# Side-chain substitutions in a minibinder against UreD

The target is the urease accessory protein UreD from Rhodobacterales, possibly a single domain of it: MSAETMVAQEMSLSHLSSSADAPHVVQPRARGRLRVSSKLRDGRSVIDELHQAGSFKVVFPNTSRQTLEAVTVNTAGGITGGDRFNATFEAGADTQVTVTTQAAERAYRAVGPVAGSLCTDIAVQAGAEFAWLPQETILFDGARLKRRMQIDLVADAGLLFVEPLVFGRTARGEALTDVMFDDAVSIRRAGVPLFEDAVRLTGDLTAQMARRAGGAGALATLVYVGKDAEHHLGRLREMLTLTAGASLLAPDILHLRLLAPDSFILRQTLVPVLEHLRAGPLPRVWRI

The starting design is a 63-residue minibinder: MKKLFFVFDLNMSLEEVKERARELKRQGEDRPIEELKKWFMLFNPGYPKEEVDEAFSKVMKED

Modelled complex:
């Protein structure tokens, strides 16, 4: 019997005892730490620093391209109350880095009073390009997740950033009546704060989505930083639905917010947009 | 350059929408009210137009 099986059994016992005078069982908290940096070697972006600890792992699929592709793995299988995950990524000078996830992230019901925590720091050095392309984060009823991202760009660094979010299985009649999701991304360029975007969802999300988001079950936020940003605006607007919008916040900064009924419909808009902006296919994990 | 701050939040009271509108007004550097409302709707797609109109109308009447 593996250590993971023993932990799952204790969590199961804690669940079974929550409605009776059974002893309180302290559930293990998942912790994970990840650091990945890149450097240029023979015209290719390769790993420079790599550190991984706890429930946060990373794999690097083979590719014939010059881009370093990192696929993160949450070996705890989700995030629940009290979990703590920290990641640091750096695209070294003149490198190209893409970070994605093996699967959708799952934010489960919090067992204790403390929210799960995911903190990510990204630095993009001179002449480098960074693509942050995680698959969806799924919020389930009772989820409590606090997420923070800091992105630091030098003046000529490029960024493609997406954060797709799915609201449980509401399309299947499941209700999200008590959630807390507190998410923010902050972007600096050359040490100067440029942009902050937040997503704050608290309480009865199913009712709120019906009232104030047209009954949507999925949301994506996208930010693109590049010298050609303005040239994309018209084309992107042709690709968007009525519940999506694109804005040029500065000559080199595009922001998109998209609503959709579910993750399947969200991807019908989002995938072509992302492939257009990166001038190429998404990571294979998005397609399988 | 002024830092841009945006939020998607589905559980705002009228007063919270008004405070959001005040922040957009400060960020907008004297942009017309219709542009500020478009910004709000871009960052909160699907939000009821009537609620947005009410909040922005009240904020634009303030000093």
């Amino acid at each position: 019997m593996s250590a993971e099986t023993m932990v799952a059994q204790e969590m199961s016992l804690s669940h079974l005892s929550s409605s009776a005078d059974a002893p309180h069982v302290v559930q293990p908290r998942a912790r994970g730490r990840l650091r990945v940096s890149s450097k240029l070697r023979d015209g290719r972006s390769v790993i420079d620093e790599l550190h991984q600890a706890g429930s946060f792992k990373v794999v690097f699929p083979n590719t014939s391209r010059q881009t370093l592709e990192a696929v993160t793995v949450n070996t705890a299988g989700g995030i629940t109350g009290g979990d703590r995950f920290n990641a640091t990524f750096e695209a070294g000078a003149d490198t190209q880095v893409t970070v994605t996830t093996q699967a959708a992230e799952r934010a489960y019901r919090a067992v204790g009073p403390v929210a799960g925590s995911l903190c990510t720091d990204i630095a993009v050095q001179a002449g480098a390009e960074f693509a942050w392309l995680p698959q969806e984060t799924i919020l389930f009823d009772g989820a409590r997740l606090k997420r923070r991202m800091q992105i630091d760009l030098v003046a000529d660094a490029g960024l493609l950033f997406v954060e797709p979010l799915v609201f449980g299985r509401t399309a299947r009649g499941e209700a999200l009546t008590d959630v807390m999701f507190d998410d923010a991304v902050s972007i600096r360029r050359a040490g100067v704060p440029l942009f902050e975007d937040a997503v704050r969802l608290t309480g009865d999300l199913t009712a709120q989505m019906a009232r104030r988001a047209g009954g949507a079950g999925a949301l994506a936020t996208l930010v693109y930083v590049g010298k050609d940003a303005e040239h994309h605006l018209g084309r992107l607007r042709e690709m968007l639905t009525l519940t999506a919008g694109a804005s040029l916040l500065a000559p080199d900064i595009l922001h998109l917010r998209l609503l959709a009924p579910d993750s399947f419909i969200l991807r019908q808009t989002l995938v072509p947009v992302l492939e257009h902006l990166r001038a190429g296919p998404l990571p294979r994990v998005w397609r399988i | 350059m002024k830092k841009l701050f945006f939020v998607f939040d589905l559980n705002m009271s009228l007063e919270e929408v008004k405070e959001r509108a005040r922040e957009l007004k400060r960020q907008g550097e004297d942009r017309p009210i219709e542009e500020l409302k478009k910004w709000f709707m871009l960052f909160n797609p699907g939000y009821p137009k009537e609620e947005v109109d009410e909040a922005f109308s009240k904020v634009m009447k303030e000093d």

The site centres on a UreD strand running from Pro193 to Leu201, which pairs with the binder's first strand through backbone hydrogen bonds. Binder loops meet a target helix bearing Gln208, Met209 and Arg212, while the binder's second helix faces a sheet carrying Ser247, Leu249, His255 and Arg257. Throughout, residues numbered up to 63 are the binder's, and higher numbers are UreD's.

All structures and outcomes here come from computational prediction, not from experiment. Each round modifies the reference, the best design so far, and is judged against it.

## Round 1: Leu4Thr

Leu4, in the binder's strand, pairs with the backbone of UreD's Leu194 and Glu196 and rests against Leu249. With threonine there, the modelled interface deteriorates. No reliable pose emerges, and the starting design remains the reference. A shorter, more polar side chain may cover Leu249 less well.

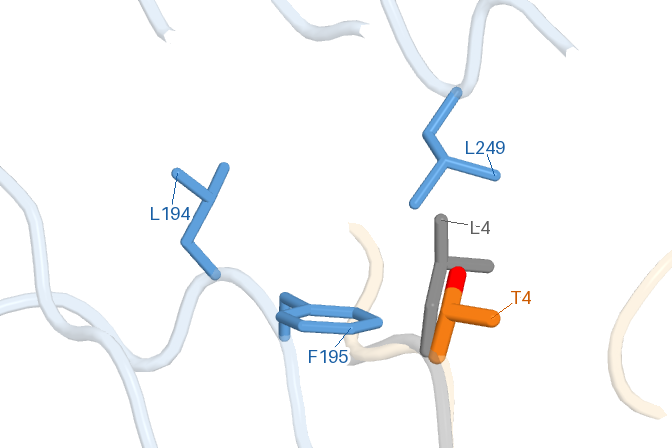
Leu4Thr near Leu194, Phe195 and Leu249, with the old side chain gray, the new one orange and target residues blue. These views use one predicted model apiece and draw its polar contacts as dashes; the text follows the consensus of the predictions, so the two can differ.

## Round 2: Met12Tyr + Phe43Tyr + Gly46Glu + Tyr47Asp

Met12 and Tyr47 hydrogen-bond to the target's Arg212, which Gly46 grazes. Phe43 lies against Leu249 and His255. Computed binding goes down sharply, and the set is dropped. The model cannot place this variant with confidence; disturbing several neighbours of Arg212 is one possible cause.

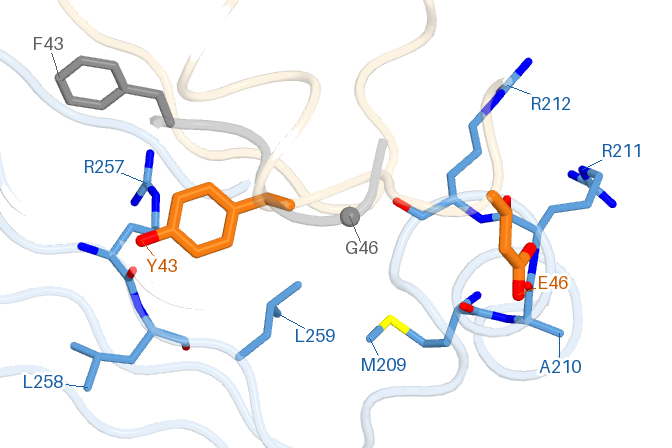
Phe43Tyr and Gly46Glu, superposed on the reference pose, with UreD's Arg212, Arg257 and Leu259.

## Round 3: Lys2Leu + Phe5Leu + Phe8Leu + Leu10Ile

Lys2 brushes UreD's Leu194, Phe5 touches Glu196, Phe8 nestles among Val199, Leu201, Leu219 and Leu259, and Leu10 meets the target helix. The combination is predicted to diminish binding greatly and is discarded. Its pose is uncertain. Leucine may underfill the hydrophobic space around position 8, but no substitution can be singled out.

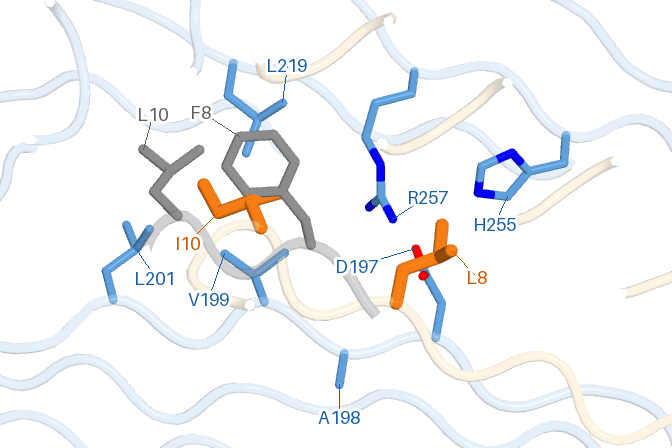
Phe8Leu and Leu10Ile, overlaid on the reference pose, with the target's Val199, Leu201 and Leu219.

## Round 4: Lys3Ala + Leu4Glu + Met12Leu + Val17Ala

Lys3 forms a salt bridge with UreD's Glu196, Leu4 touches Leu249, and Met12 bonds to Arg212 through the backbone; Val17 has no lasting target contact. The modelled interface deteriorates severely, so the reference stands. No dependable pose results. Removing the salt bridge while putting a charge beside hydrophobic Leu249 could both be costly.

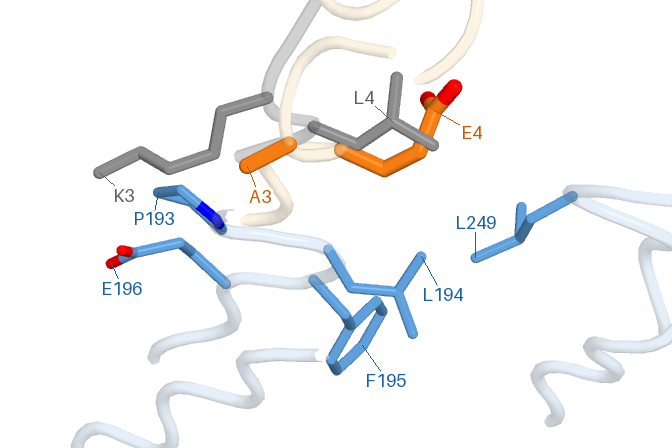
Leu4Glu and Lys3Ala beside UreD's Phe195, Glu196 and Leu249.

## Round 5: Phe43Ala

Phe43, in the second helix, presses on the target's Leu249 and His255 and makes a backbone hydrogen bond to Arg257. Alanine is predicted to boost binding, and this variant becomes the reference.

The bond to Arg257 survives. Phe6 now reaches His255, Trp39 reaches Ser247 and Leu4 reaches Phe195, although Leu4 loses its bond to Leu194 and Leu10 loses some helix contacts. The ring probably keeps neighbouring side chains from settling onto the sheet.

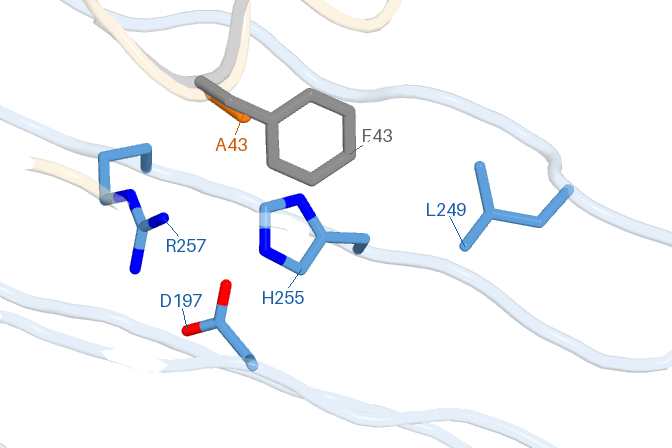
Phe43Ala facing UreD's Leu249, His255 and Arg257.

## Round 6: Glu16Leu

Glu16, in the first helix, makes no persistent contact with UreD. Computed binding goes down with leucine, which is not kept. Leu16 also stays clear of the target, and the small shifts elsewhere do not explain the loss.

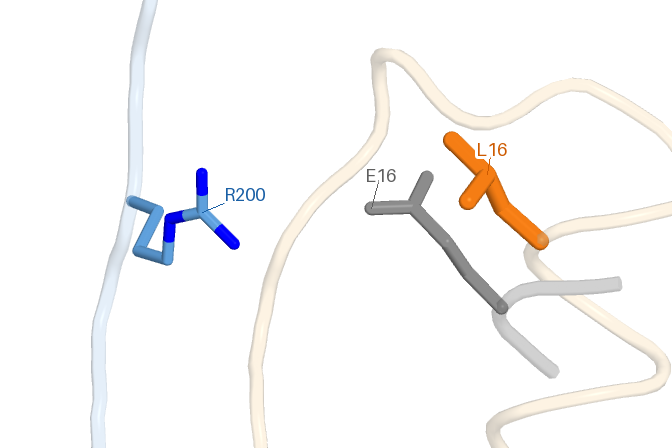
Glu16Leu shown with the target's Arg200.

## Round 7: Val7Glu

Val7 sits on the binder's strand against UreD's Ala198 and Arg200. The substitution is predicted to diminish binding and is set aside. Glu7 keeps Ala198 but loses Arg200, forming no salt bridge, and Trp39 leaves Ser247 and Leu249. Valine's shape and preference for strands seem more useful here than an opposite charge.

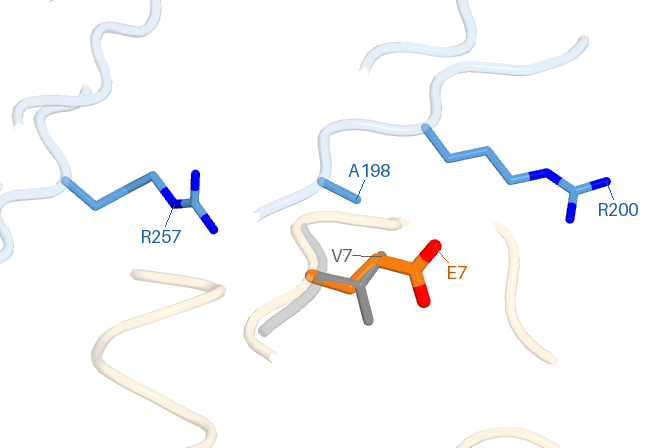
Val7Glu with UreD's Ala198, Arg200 and Arg257.

## Round 8: Leu42Ala

Leu42, in the second helix, leans on the target's Gly245. With alanine the modelled interface improves, giving a new reference. Ala42 still touches Gly245. Leu4 regains its bond to Leu194 but loses Phe195, and Phe6 loses His255. A methyl group may fit more easily against a surface that is mostly backbone.

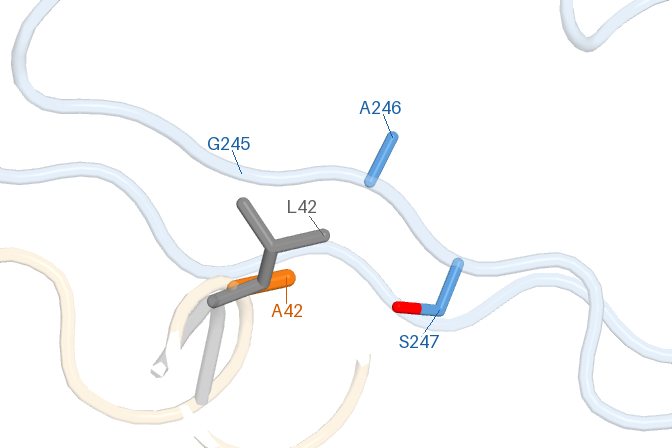
Leu42Ala opposite UreD's Gly245, Ala246 and Ser247.

## Round 9: Leu4Val + Phe5Glu + Asp9Phe + Arg31Gln

Leu4 contacts UreD's Leu249, which Arg31 only skims; Phe5 covers Glu196 and Ala198, and Asp9 lies against Arg200. Computed binding goes down steeply, and none of the four is retained. The placement becomes unreliable. Repulsion between Glu5 and Glu196 may contribute, as may the shorter residue at position 4.

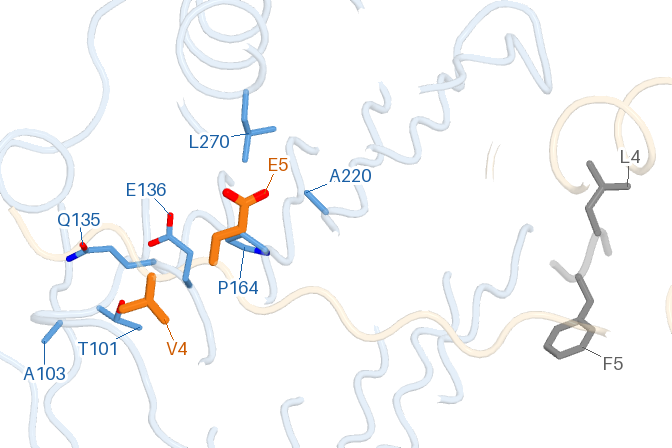
Leu4Val and Phe5Glu, superposed on the reference pose, with the target's Gln135, Glu136 and Pro164.

## Round 10: Leu4Ala

Leu4 still pairs with UreD's Leu194 and Glu196 and touches Leu249. Alanine is predicted to diminish binding drastically, so leucine stays. The model finds no convincing pose. Since alanine can make the same backbone bonds, the loss probably reflects missing hydrophobic bulk or a less stable strand.

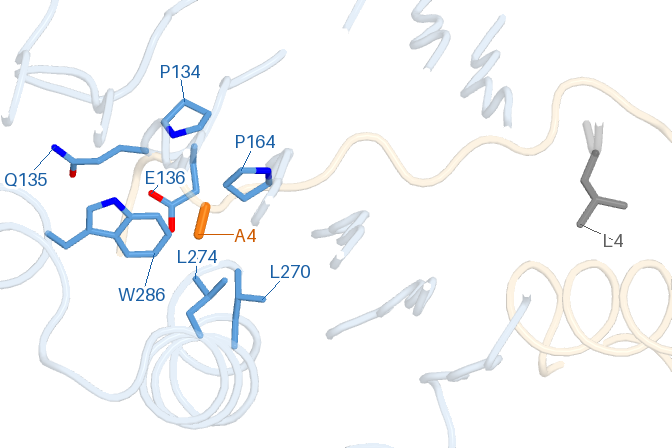
Leu4Ala, overlaid on the reference pose, with UreD's Pro134, Gln135 and Leu270.

## Round 11: Lys3Tyr + Phe8Tyr + Val52Ile + Lys61Ala

Lys3 runs along the target's Pro193 to Phe195 and salt-bridges Glu196. Phe8 fills the hydrophobic patch around Val199, Leu201 and Leu219. Val52 and Lys61, in the third helix, make no regular contact. Computed binding goes up, and all four enter the reference.

Tyr3 lies along Pro193 to Glu196, replacing the salt bridge with a hydrogen bond. Tyr8 keeps the strand pairing and most of the patch, losing Met209 and Leu259. Leu4 recovers Phe195, and Phe6 recovers His255. The tyrosines are plausible contributors, but neither is tested alone.

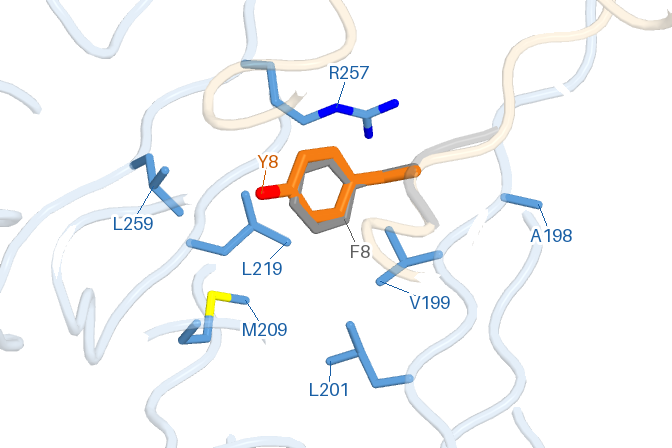
Phe8Tyr among UreD's Val199, Leu201, Leu219 and Arg257.

## Round 12: Ala43Phe

Ala43's contact with UreD is its backbone bond to Arg257. When phenylalanine returns, the modelled interface deteriorates markedly, and alanine is retained. The ring touches Ser247, Leu249 and His255, but Leu4 loses Phe195 and Leu249, and Phe6 loses His255. As in round 5, bulk here appears to compete with the binder's own strand.

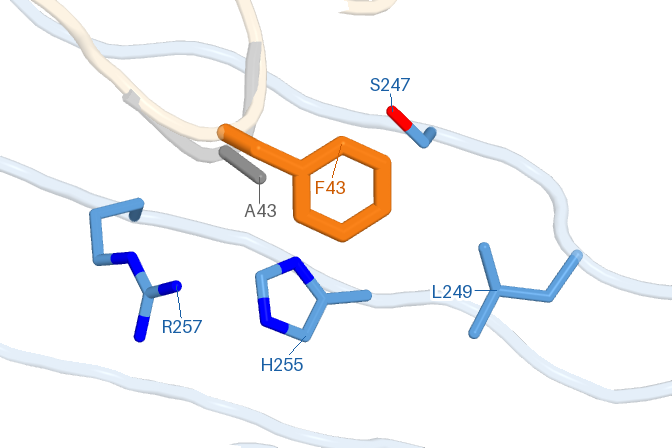
Ala43Phe against the target's Ser247, Leu249 and His255.

## Round 13: Leu4Thr + Phe5Lys + Glu34Ser + Met41Ile

Leu4 touches UreD's Phe195 and Leu249, and Phe5 touches Glu196 and Ala198; Glu34 and Met41 have no stable target contacts. Computed binding is essentially unchanged, and the reference stays. Thr4 keeps its backbone bonds and Phe195 but loses Leu249, while Lys5 keeps only Glu196. Given round 1, tolerance of threonine seems to depend on the surrounding sequence.

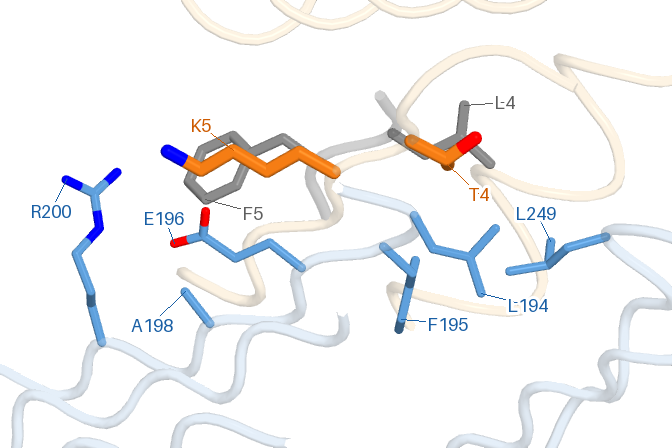
Leu4Thr and Phe5Lys with UreD's Phe195, Glu196 and Leu249.

## Round 14: Trp39Met

Trp39, in the second helix, covers the target's Ser247 and Leu249. The modelled interface holds about level, and methionine is not adopted. Met39 reaches both residues, suggesting that a flexible hydrophobic chain suffices. Leu4 loses several contacts, while Asn11 gains a hydrogen bond to the backbone of UreD's Thr202.

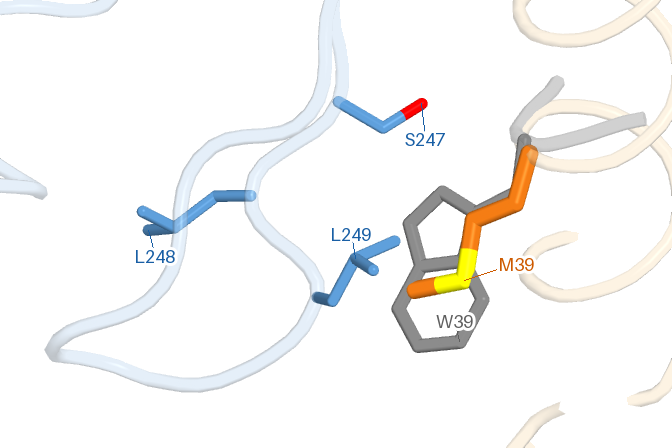
Trp39Met beside UreD's Ser247, Leu248 and Leu249.

## Round 15: Phe5Lys

Phe5 lies across UreD's Glu196 and Ala198. Lysine on its own is predicted to leave binding much as it is, so the reference is unchanged. Lys5 touches Glu196 but also approaches the positive Arg200, so attraction and repulsion may roughly cancel.

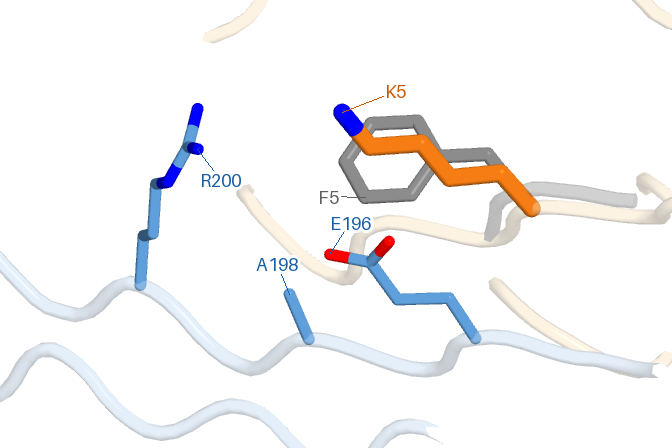
Phe5Lys near the target's Glu196, Ala198 and Arg200.

## Round 16: Leu4Phe + Ala43Gln + Pro45Arg + Pro48Gly

Leu4 contacts UreD's Phe195 and Leu249, Ala43 bonds to Arg257, Pro45 rests on Arg257 and Leu259, and Pro48 meets Arg212. Computed binding goes down heavily, and the set is rejected. No trustworthy pose is found. Crowding at positions 4 and 43, a positive charge near Arg257 and a loop loosened by losing two prolines are all possible causes.

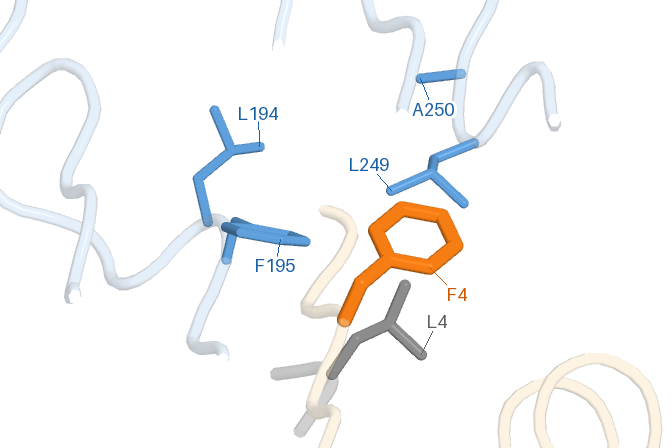
Leu4Phe with UreD's Leu194, Phe195 and Leu249.

## Round 17: Phe5Tyr

Phe5 again starts against the target's Glu196 and Ala198. With tyrosine, the modelled interface is about the same, and phenylalanine stays. Tyr5 keeps both contacts, and Asn11 gains a bond to the Thr202 backbone. The added hydroxyl apparently contributes little.

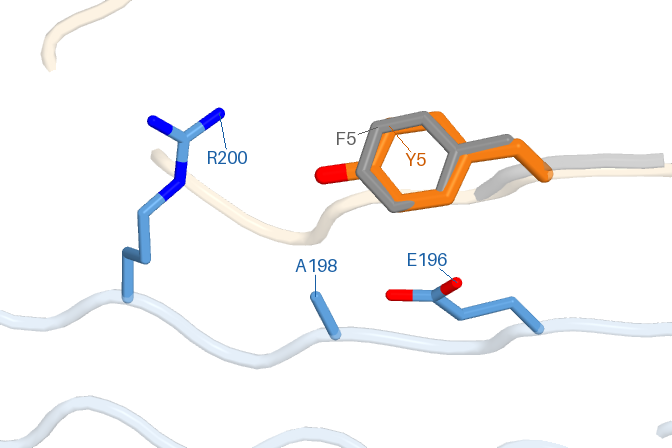
Phe5Tyr over UreD's Glu196, Ala198 and Arg200.

## The resulting design

The best design comes from round 11 and carries Lys3Tyr + Phe8Tyr + Leu42Ala + Phe43Ala + Val52Ile + Lys61Ala: MKYLFFVYDLNMSLEEVKERARELKRQGEDRPIEELKKWFMAANPGYPKEEIDEAFSKVMAED

Its interface is confidently modelled, and its predicted binding is far better than that of the starting design.

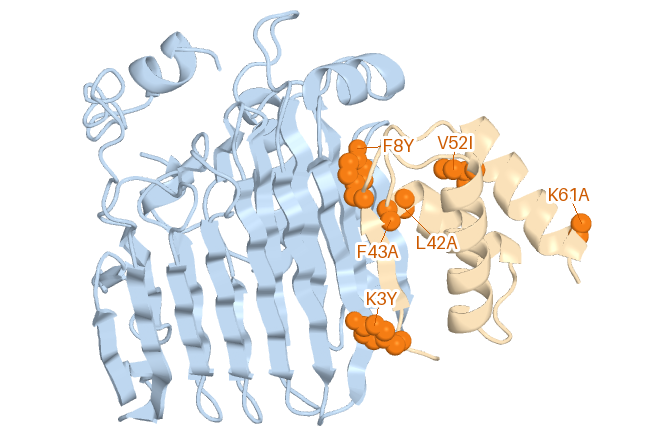
The whole final complex, with UreD pale blue, the binder pale orange and side chains that differ from the start as orange spheres.

## What UreD wants from a binder

The predictions favor a strand whose positions 4, 6 and 8 pair with the UreD backbone from Leu194 to Arg200 and lay hydrophobic side chains on the adjacent sheet. Leucine is the safest choice at 4, Phe6 covers Leu249 and His255, and an aromatic ring suits 8. Tyrosine fits at 3, and valine is preferred to glutamate at 7. Position 5 accepts phenylalanine, tyrosine or lysine.

On the second helix, the predictions favor alanine at 42 and 43, with tryptophan or methionine at 39. Binder residues 10, 12, 47, 48 and 51 surround the target's Arg212, the last through a salt bridge, and seem worth preserving, although none is tested alone. The clearest things to avoid are alanine at 4 and a bulky ring at 43; leucine at 16 is also disfavored, for reasons the contacts do not reveal.